The target is methylated-DNA--protein-cysteine methyltransferase from Actinomycetes.

Target sequence: MAVGASGTRVHKRVSEDSFSHPCNAVVSFPVGPLTLVRTGDALTGVYFENHAPAPLPARLGEPSTEGFDRIVSELTEYFAGARTSFTVPLLLVGTEFQVCVWNALRAIPYGETRTYTELAAAAGRPGSVRAAAAANARNPLSIVVPCHRVIGMNGSLTGFAGGVDVKKRLLDLERTRSPEGIALQHKS

Starting nanobody, numbered sequentially rather than by an antibody scheme: QVQLQESGGGLVQPGGSLRLSCAASGSTFRIILSGWYRQTPGNQRELVATIPSNGRKFYADSLKGRFTISRENAENTVYLQMNSLKPEDTAIYYCKYLVKDDSGKFHQYWGQGTQVTVSS

Here is the predicted structure of the unmutated complex.
């Protein structure tokens, strides 16, 4: 079982009483605007401005100004190079294999990387490399579930929903622990 | 708009202490997260500490135990108490606030920086 100490929920939620309609907010970060999605108290989406593939509109729900303070704070600390793991409640919805892959991603330590072959093995299906890569690419919770930490055998950065530039910036941040906001301050 | 006023920097001998402060003022806003960063010439700005409006303080690993971040509830002011200062702590220190305005939008503000110099 890969459930964290707090705030983590997976596809097999036991309560049907949870808020069923998603809400979203778009918030600017050093990598550009992120669309943050919550369903009830749980984070259910983190999407880049040009996320590929784009999330279906039903997954985004209605715009909201409430319920995002905690994830915005944690992302702010992450981009500052200080936060190495997230504590916000998550809800992961997908096939059984997708959830296995996404939980295997959550086990990759900050500042480390794995290959797609290693990801497939960690998800319990060694040799299913293409299927693990497809599940990685469909990760609904970018950054918080760290799909950017999976790279090709030769170090290639292909297959990232936010694009190669964003993936490189996330990996560089984790390697150096350098805040992305320094340049913006000198312009104020 | 939010305006940040930093103070408390200066020259100090090794082993000494300083307390930095950063007060936030301006139009209606709610503080979500406050923090301190520092920068030496030729290097990237590094986090020192953060304090959310609710939740746990965070400290950079290398500075844990010597520096303490705190907040005054009534004055929108964050502090950094720096003890046992070393020459390598010499830097420009910047405060940073994450706020939410009354329309629900998030904004980030940096202070102008205050110099801390620890004589060798």

All structures here are computed, so every effect on binding is a prediction and not a measurement.

## Variant 1: L98I

L98, in the nanobody's CDR3, packs against target V72. With isoleucine here, predicted binding is far weaker, and the starting design stays. No reliable bound arrangement emerges, so the cause is uncertain, but isoleucine branches closer to the backbone and may fit poorly.

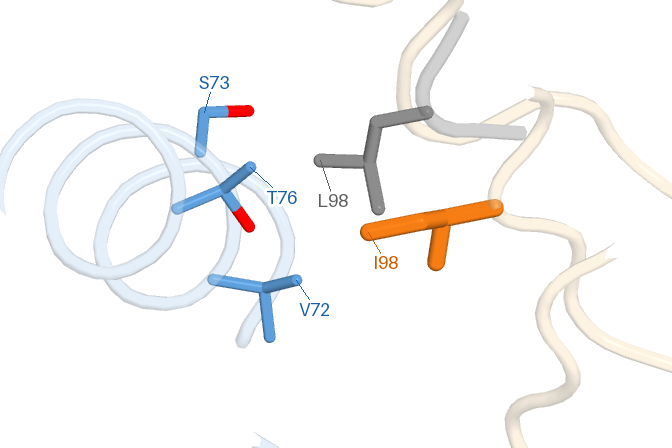
L98I near target V72, S73 and T76, with the old side chain gray, the new one orange and target residues blue. These views use one predicted model apiece and draw its polar contacts as dashes; a bond that most other predictions lack is treated as absent in the text.

## Variant 2: F58Y

F58 in CDR2 rests on target A82. The tyrosine variant scores below the starting design and is dropped. The binder shifts and Y58 only grazes A82, suggesting that the added hydroxyl disturbs a nonpolar contact.

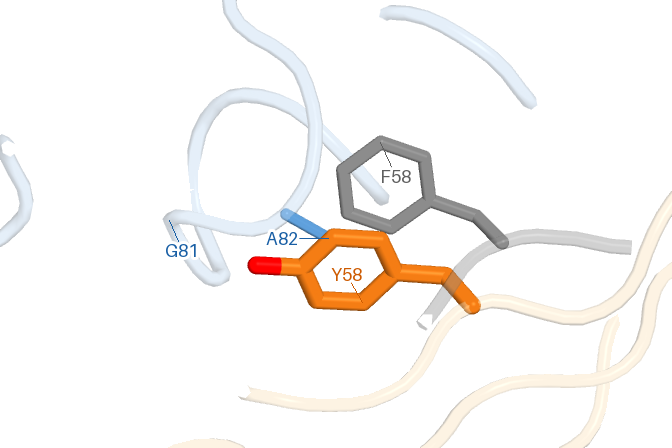
F58Y with target G81 and A82.

## Variant 3: L33F

L33 in CDR1 lies against T76 and E77 on a target helix. Phenylalanine is predicted to be severely damaging, so leucine stays. The binder can no longer be placed with confidence, perhaps because the rigid ring needs more room than the helix allows.

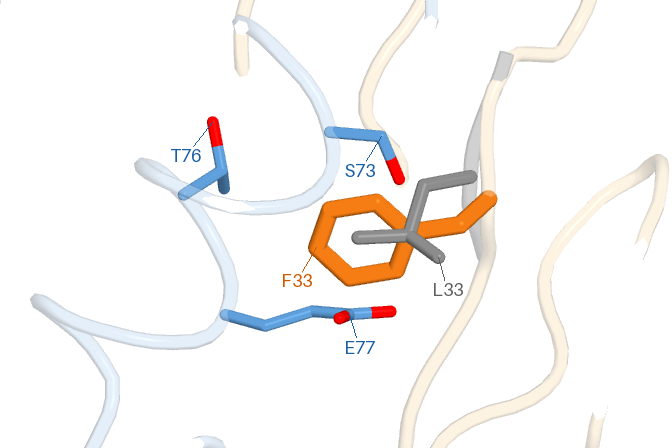
L33F beside target S73, T76 and E77.

## Variant 4: N54D

N54 in CDR2 has no stable contact with the target. Aspartate is predicted to be advantageous, making this the best design so far. D54 also lacks a steady partner, but the binder shifts: its R30 gains a salt bridge to target E66, its R56 approaches the like-charged target R70, and its L98 eases off target V72. Any benefit is probably indirect, possibly through the new salt bridge.

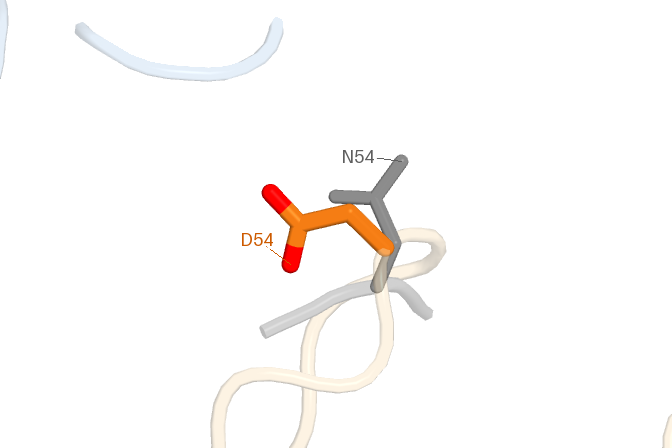
N54D, with no target residue near enough to draw.

## Variant 5: I32N

I32 in CDR1 leans on target D69. Asparagine brings a predicted loss against the N54D design and is not kept. N32 hydrogen-bonds to target S73 and to both the side chain and backbone of D69. Binder L47 gains contact with target E77, while binder Y37 loses target A80. The new hydrogen bonds may not repay the cost of stripping water from polar groups.

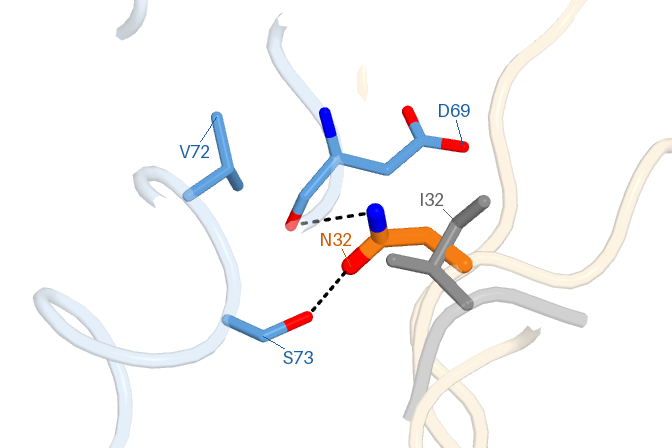
I32N with target D69, V72 and S73.

## Variant 6: R30W

R30 in CDR1 forms salt bridges with target E66 and D69. The tryptophan variant is predicted to bind more weakly, and arginine remains. W30 finds no lasting contact, most likely because a neutral ring cannot replace a positive charge at this acidic patch.

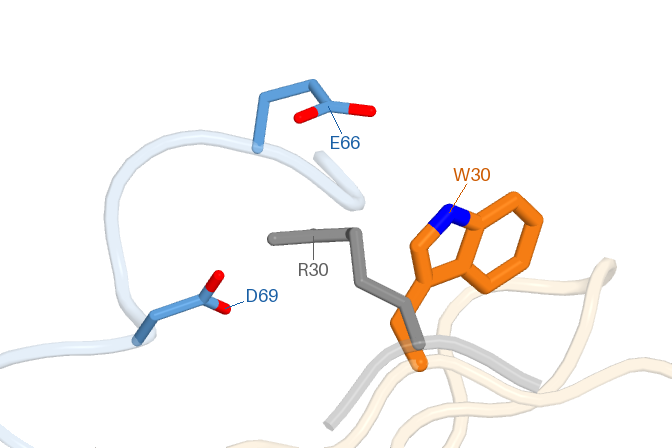
R30W beside target E66 and D69.

## Variant 7: G104Q

G104 in CDR3 just brushes target T65. Glutamine scores below the best design so far and is discarded. Q104 packs against T65, and binder Q44 gains hydrogen bonds to target S178 and the E180 backbone, but binder K100 loses its salt bridge to target E66. That loss, or the loss of glycine's flexibility, may outweigh the additions.

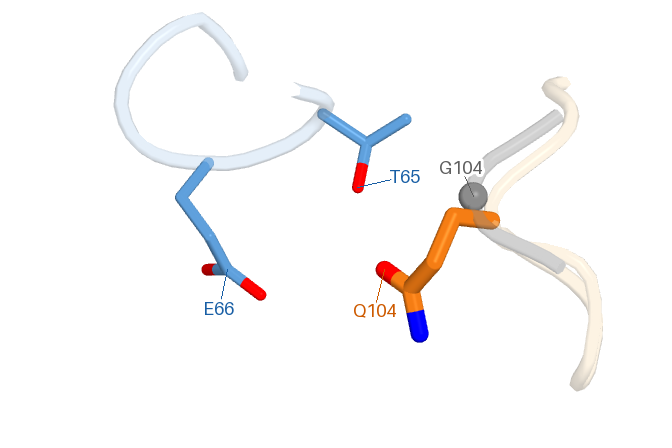
G104Q with target T65 and E66.

## Variant 8: T50F

T50 in CDR2 packs against target E77 and hydrogen-bonds to it. Predicted binding is weaker with phenylalanine, so threonine stays. F50 contacts target E77 and A82 but cannot make the hydrogen bond. The binder shifts, separating its R30 from target E66 and its F58 from target R83. Moving binder R56 away from target R70 apparently does not compensate.

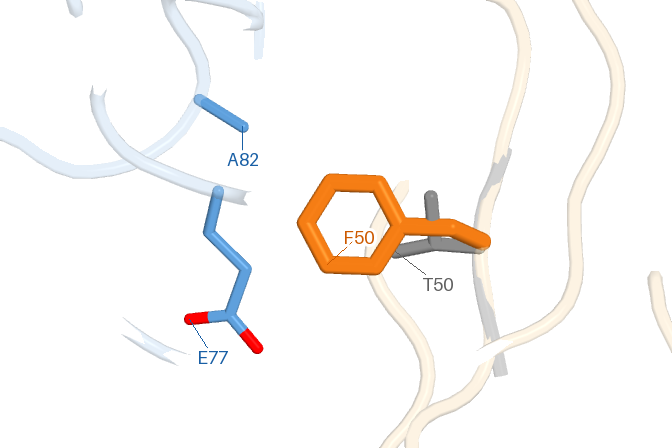
T50F with target E77 and A82, the old binder overlaid on the new pose.

## Variant 9: L98A

In the best design so far, binder L98 only skims target V72, S73 and T76. Alanine gives a large predicted loss and is rejected. A98 makes no steady target contact. Such light contacts hardly explain so large an effect, so leucine may also support the shape of CDR3.

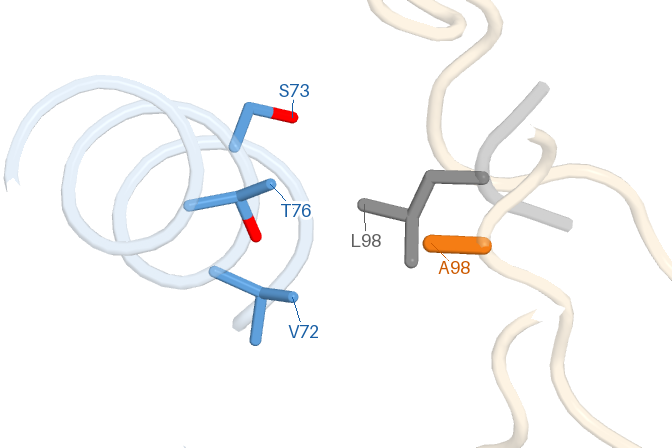
L98A near target V72, S73 and T76.

## Variant 10: D102S

D102 in CDR3 has no consistent partner on the target. The serine variant is predicted to bind more tightly, and D102S is carried forward with N54D. S102 has no partner either, although binder Q44 gains hydrogen bonds to target S178 and the E180 backbone. These also appear with G104Q, so they are a doubtful explanation. Removing a negative charge from a loop that faces acidic target residues may reduce repulsion.

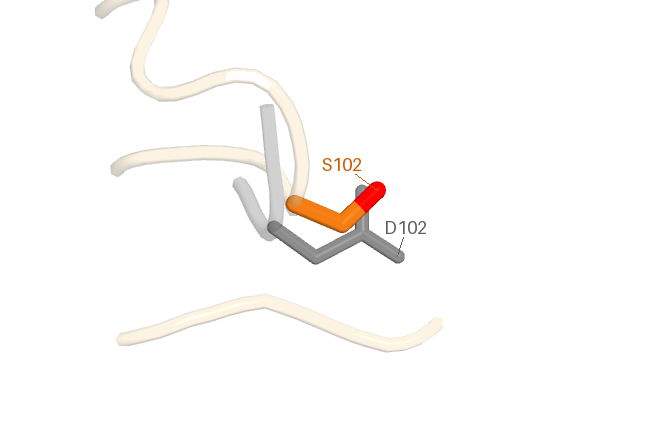
D102S, with no target residue within drawing range.

## Variant 11: S103R

S103 in CDR3 lightly touches target T65. Arginine is predicted to be tolerated, scoring about level with the best design so far, and is not adopted. R103 makes the same glancing contact, suggesting that its charge finds little use here.

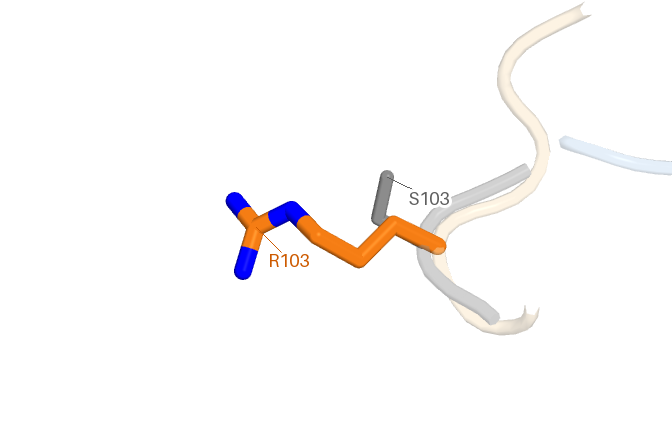
S103R, with no target residue close enough to show.

## Variant 12: L98S

Binder L98 still sits lightly against target V72, S73 and T76. Serine scores far below the best design so far, which stands. S98 holds no stable contact, and binder Q44 loses its hydrogen bond to the target E180 backbone. Together with isoleucine and alanine, this suggests a need for leucine's particular shape as well as its nonpolar bulk.

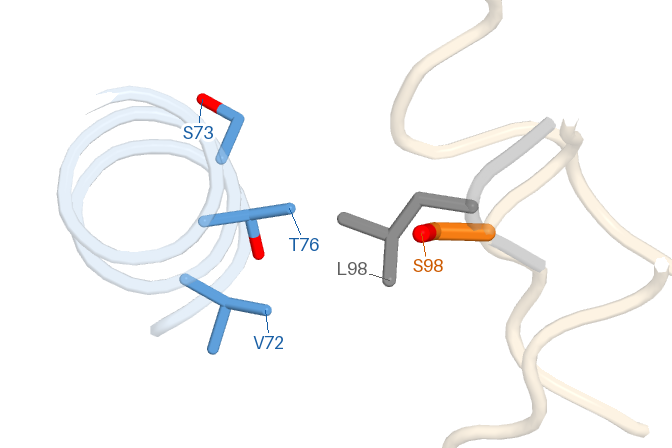
L98S with target V72, S73 and T76.

## Variant 13: L33T

Binder L33 now packs against target S73 and T76. With threonine, the design is predicted to bind far more weakly, and leucine is retained. T33 hydrogen-bonds to S73 but gives up the packing, and binder L47 loses contact with target A80. Given the phenylalanine result, this site seems to require a medium-sized hydrophobic side chain.

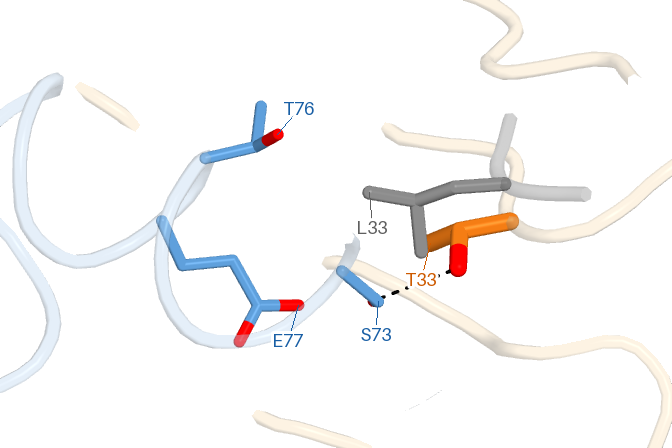
L33T near target S73, T76 and E77.

## Variant 14: F106L

F106 in CDR3 covers target V27, on a strand, and V72, on the helix. Leucine is predicted to be damaging and is not kept. L106 retains only V27, probably because it is too small to span both valines.

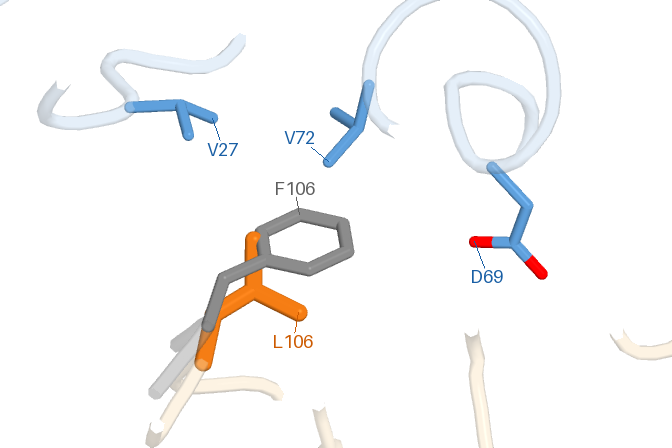
F106L with target V27, D69 and V72.

## Variant 15: F106Y

This mutation adds a hydroxyl to the binder ring that rests on target V27 and V72. The result is a predicted gain, and F106Y joins N54D and D102S. Y106 keeps both valine contacts, packs against target D69 and hydrogen-bonds to it. The likely advantage is a polar bond added without sacrificing nonpolar packing.

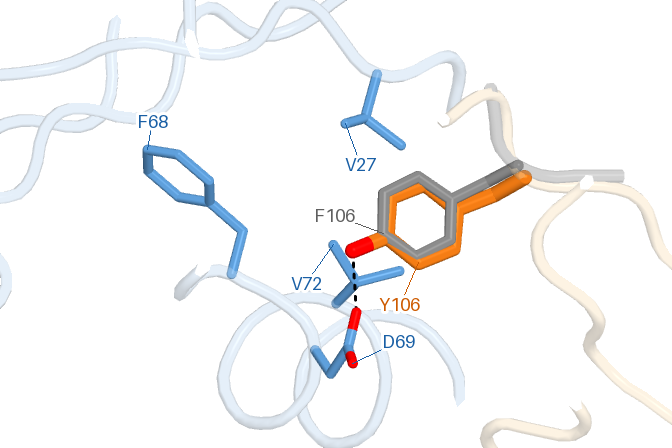
F106Y beside target V27, F68, D69 and V72.

## Variant 16: Y106G

Binder Y106 contacts target V27, D69 and V72, with a hydrogen bond to D69. Predicted binding is far weaker with glycine, so tyrosine stays. G106 holds none of these contacts, and the binder shifts. Its Y37 and T50 lose their packing against target A80 and E77, respectively, and its K100 loses the salt bridge to target E66. The ring appears to anchor the wider interface.

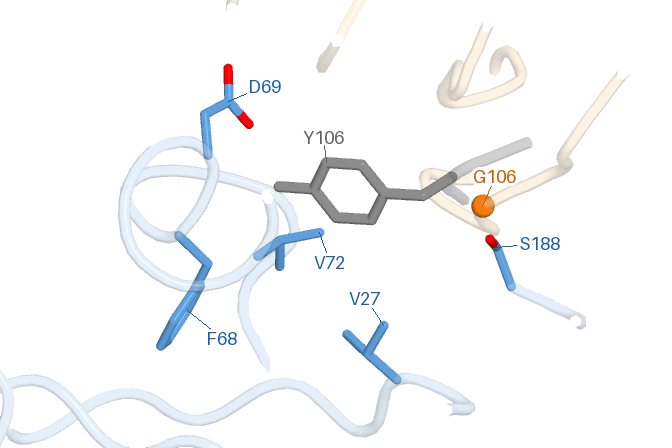
Y106G with target V27, F68, D69, V72 and S188.

## What this target wants from a binder

The best design overall carries N54D, D102S and F106Y. It scores far above the starting design, and its interface is predicted with confidence.

Final sequence: QVQLQESGGGLVQPGGSLRLSCAASGSTFRIILSGWYRQTPGNQRELVATIPSDGRKFYADSLKGRFTISRENAENTVYLQMNSLKPEDTAIYYCKYLVKDSSGKYHQYWGQGTQVTVSS

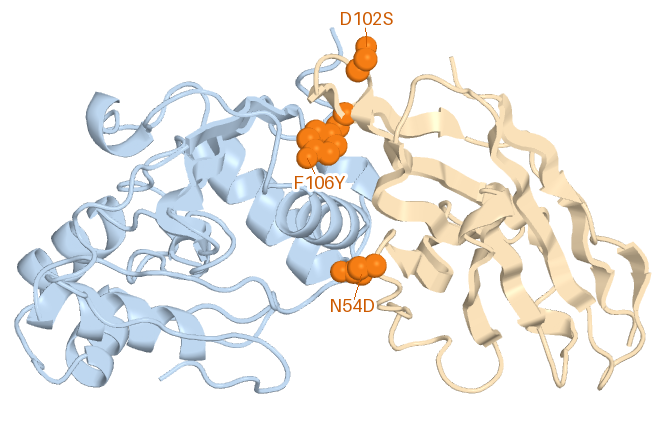
The whole final complex, with the target pale blue, the binder pale orange and the side chains that differ from the start as orange spheres.

The predictions favor closely fitted nonpolar side chains along the target helix from D69 to A80 and the loop beyond: leucine at binder positions 33 and 98, isoleucine at 32 and phenylalanine at 58. At binder position 106 they favor an aromatic ring spanning target V27 and V72, preferably tyrosine, which also hydrogen-bonds to D69. The binder's framework residues Y37 and L47 add packing around target A80, though neither is tested by mutation.

Around this core, the predictions favor complementary polar groups. Positive binder residues R30 and K100 pair with target E66 and D69, and the small binder T50 hydrogen-bonds to target E77. Aspartate at binder position 54 and serine at 102 are preferred without steady contacts of their own. The changes to avoid, by these predictions, are reshaping the leucines at 33 and 98, shrinking residue 106, putting bulky rings at 30 or 50, replacing G104 with glutamine, and trading hydrophobic side chains for polar ones just to gain hydrogen bonds.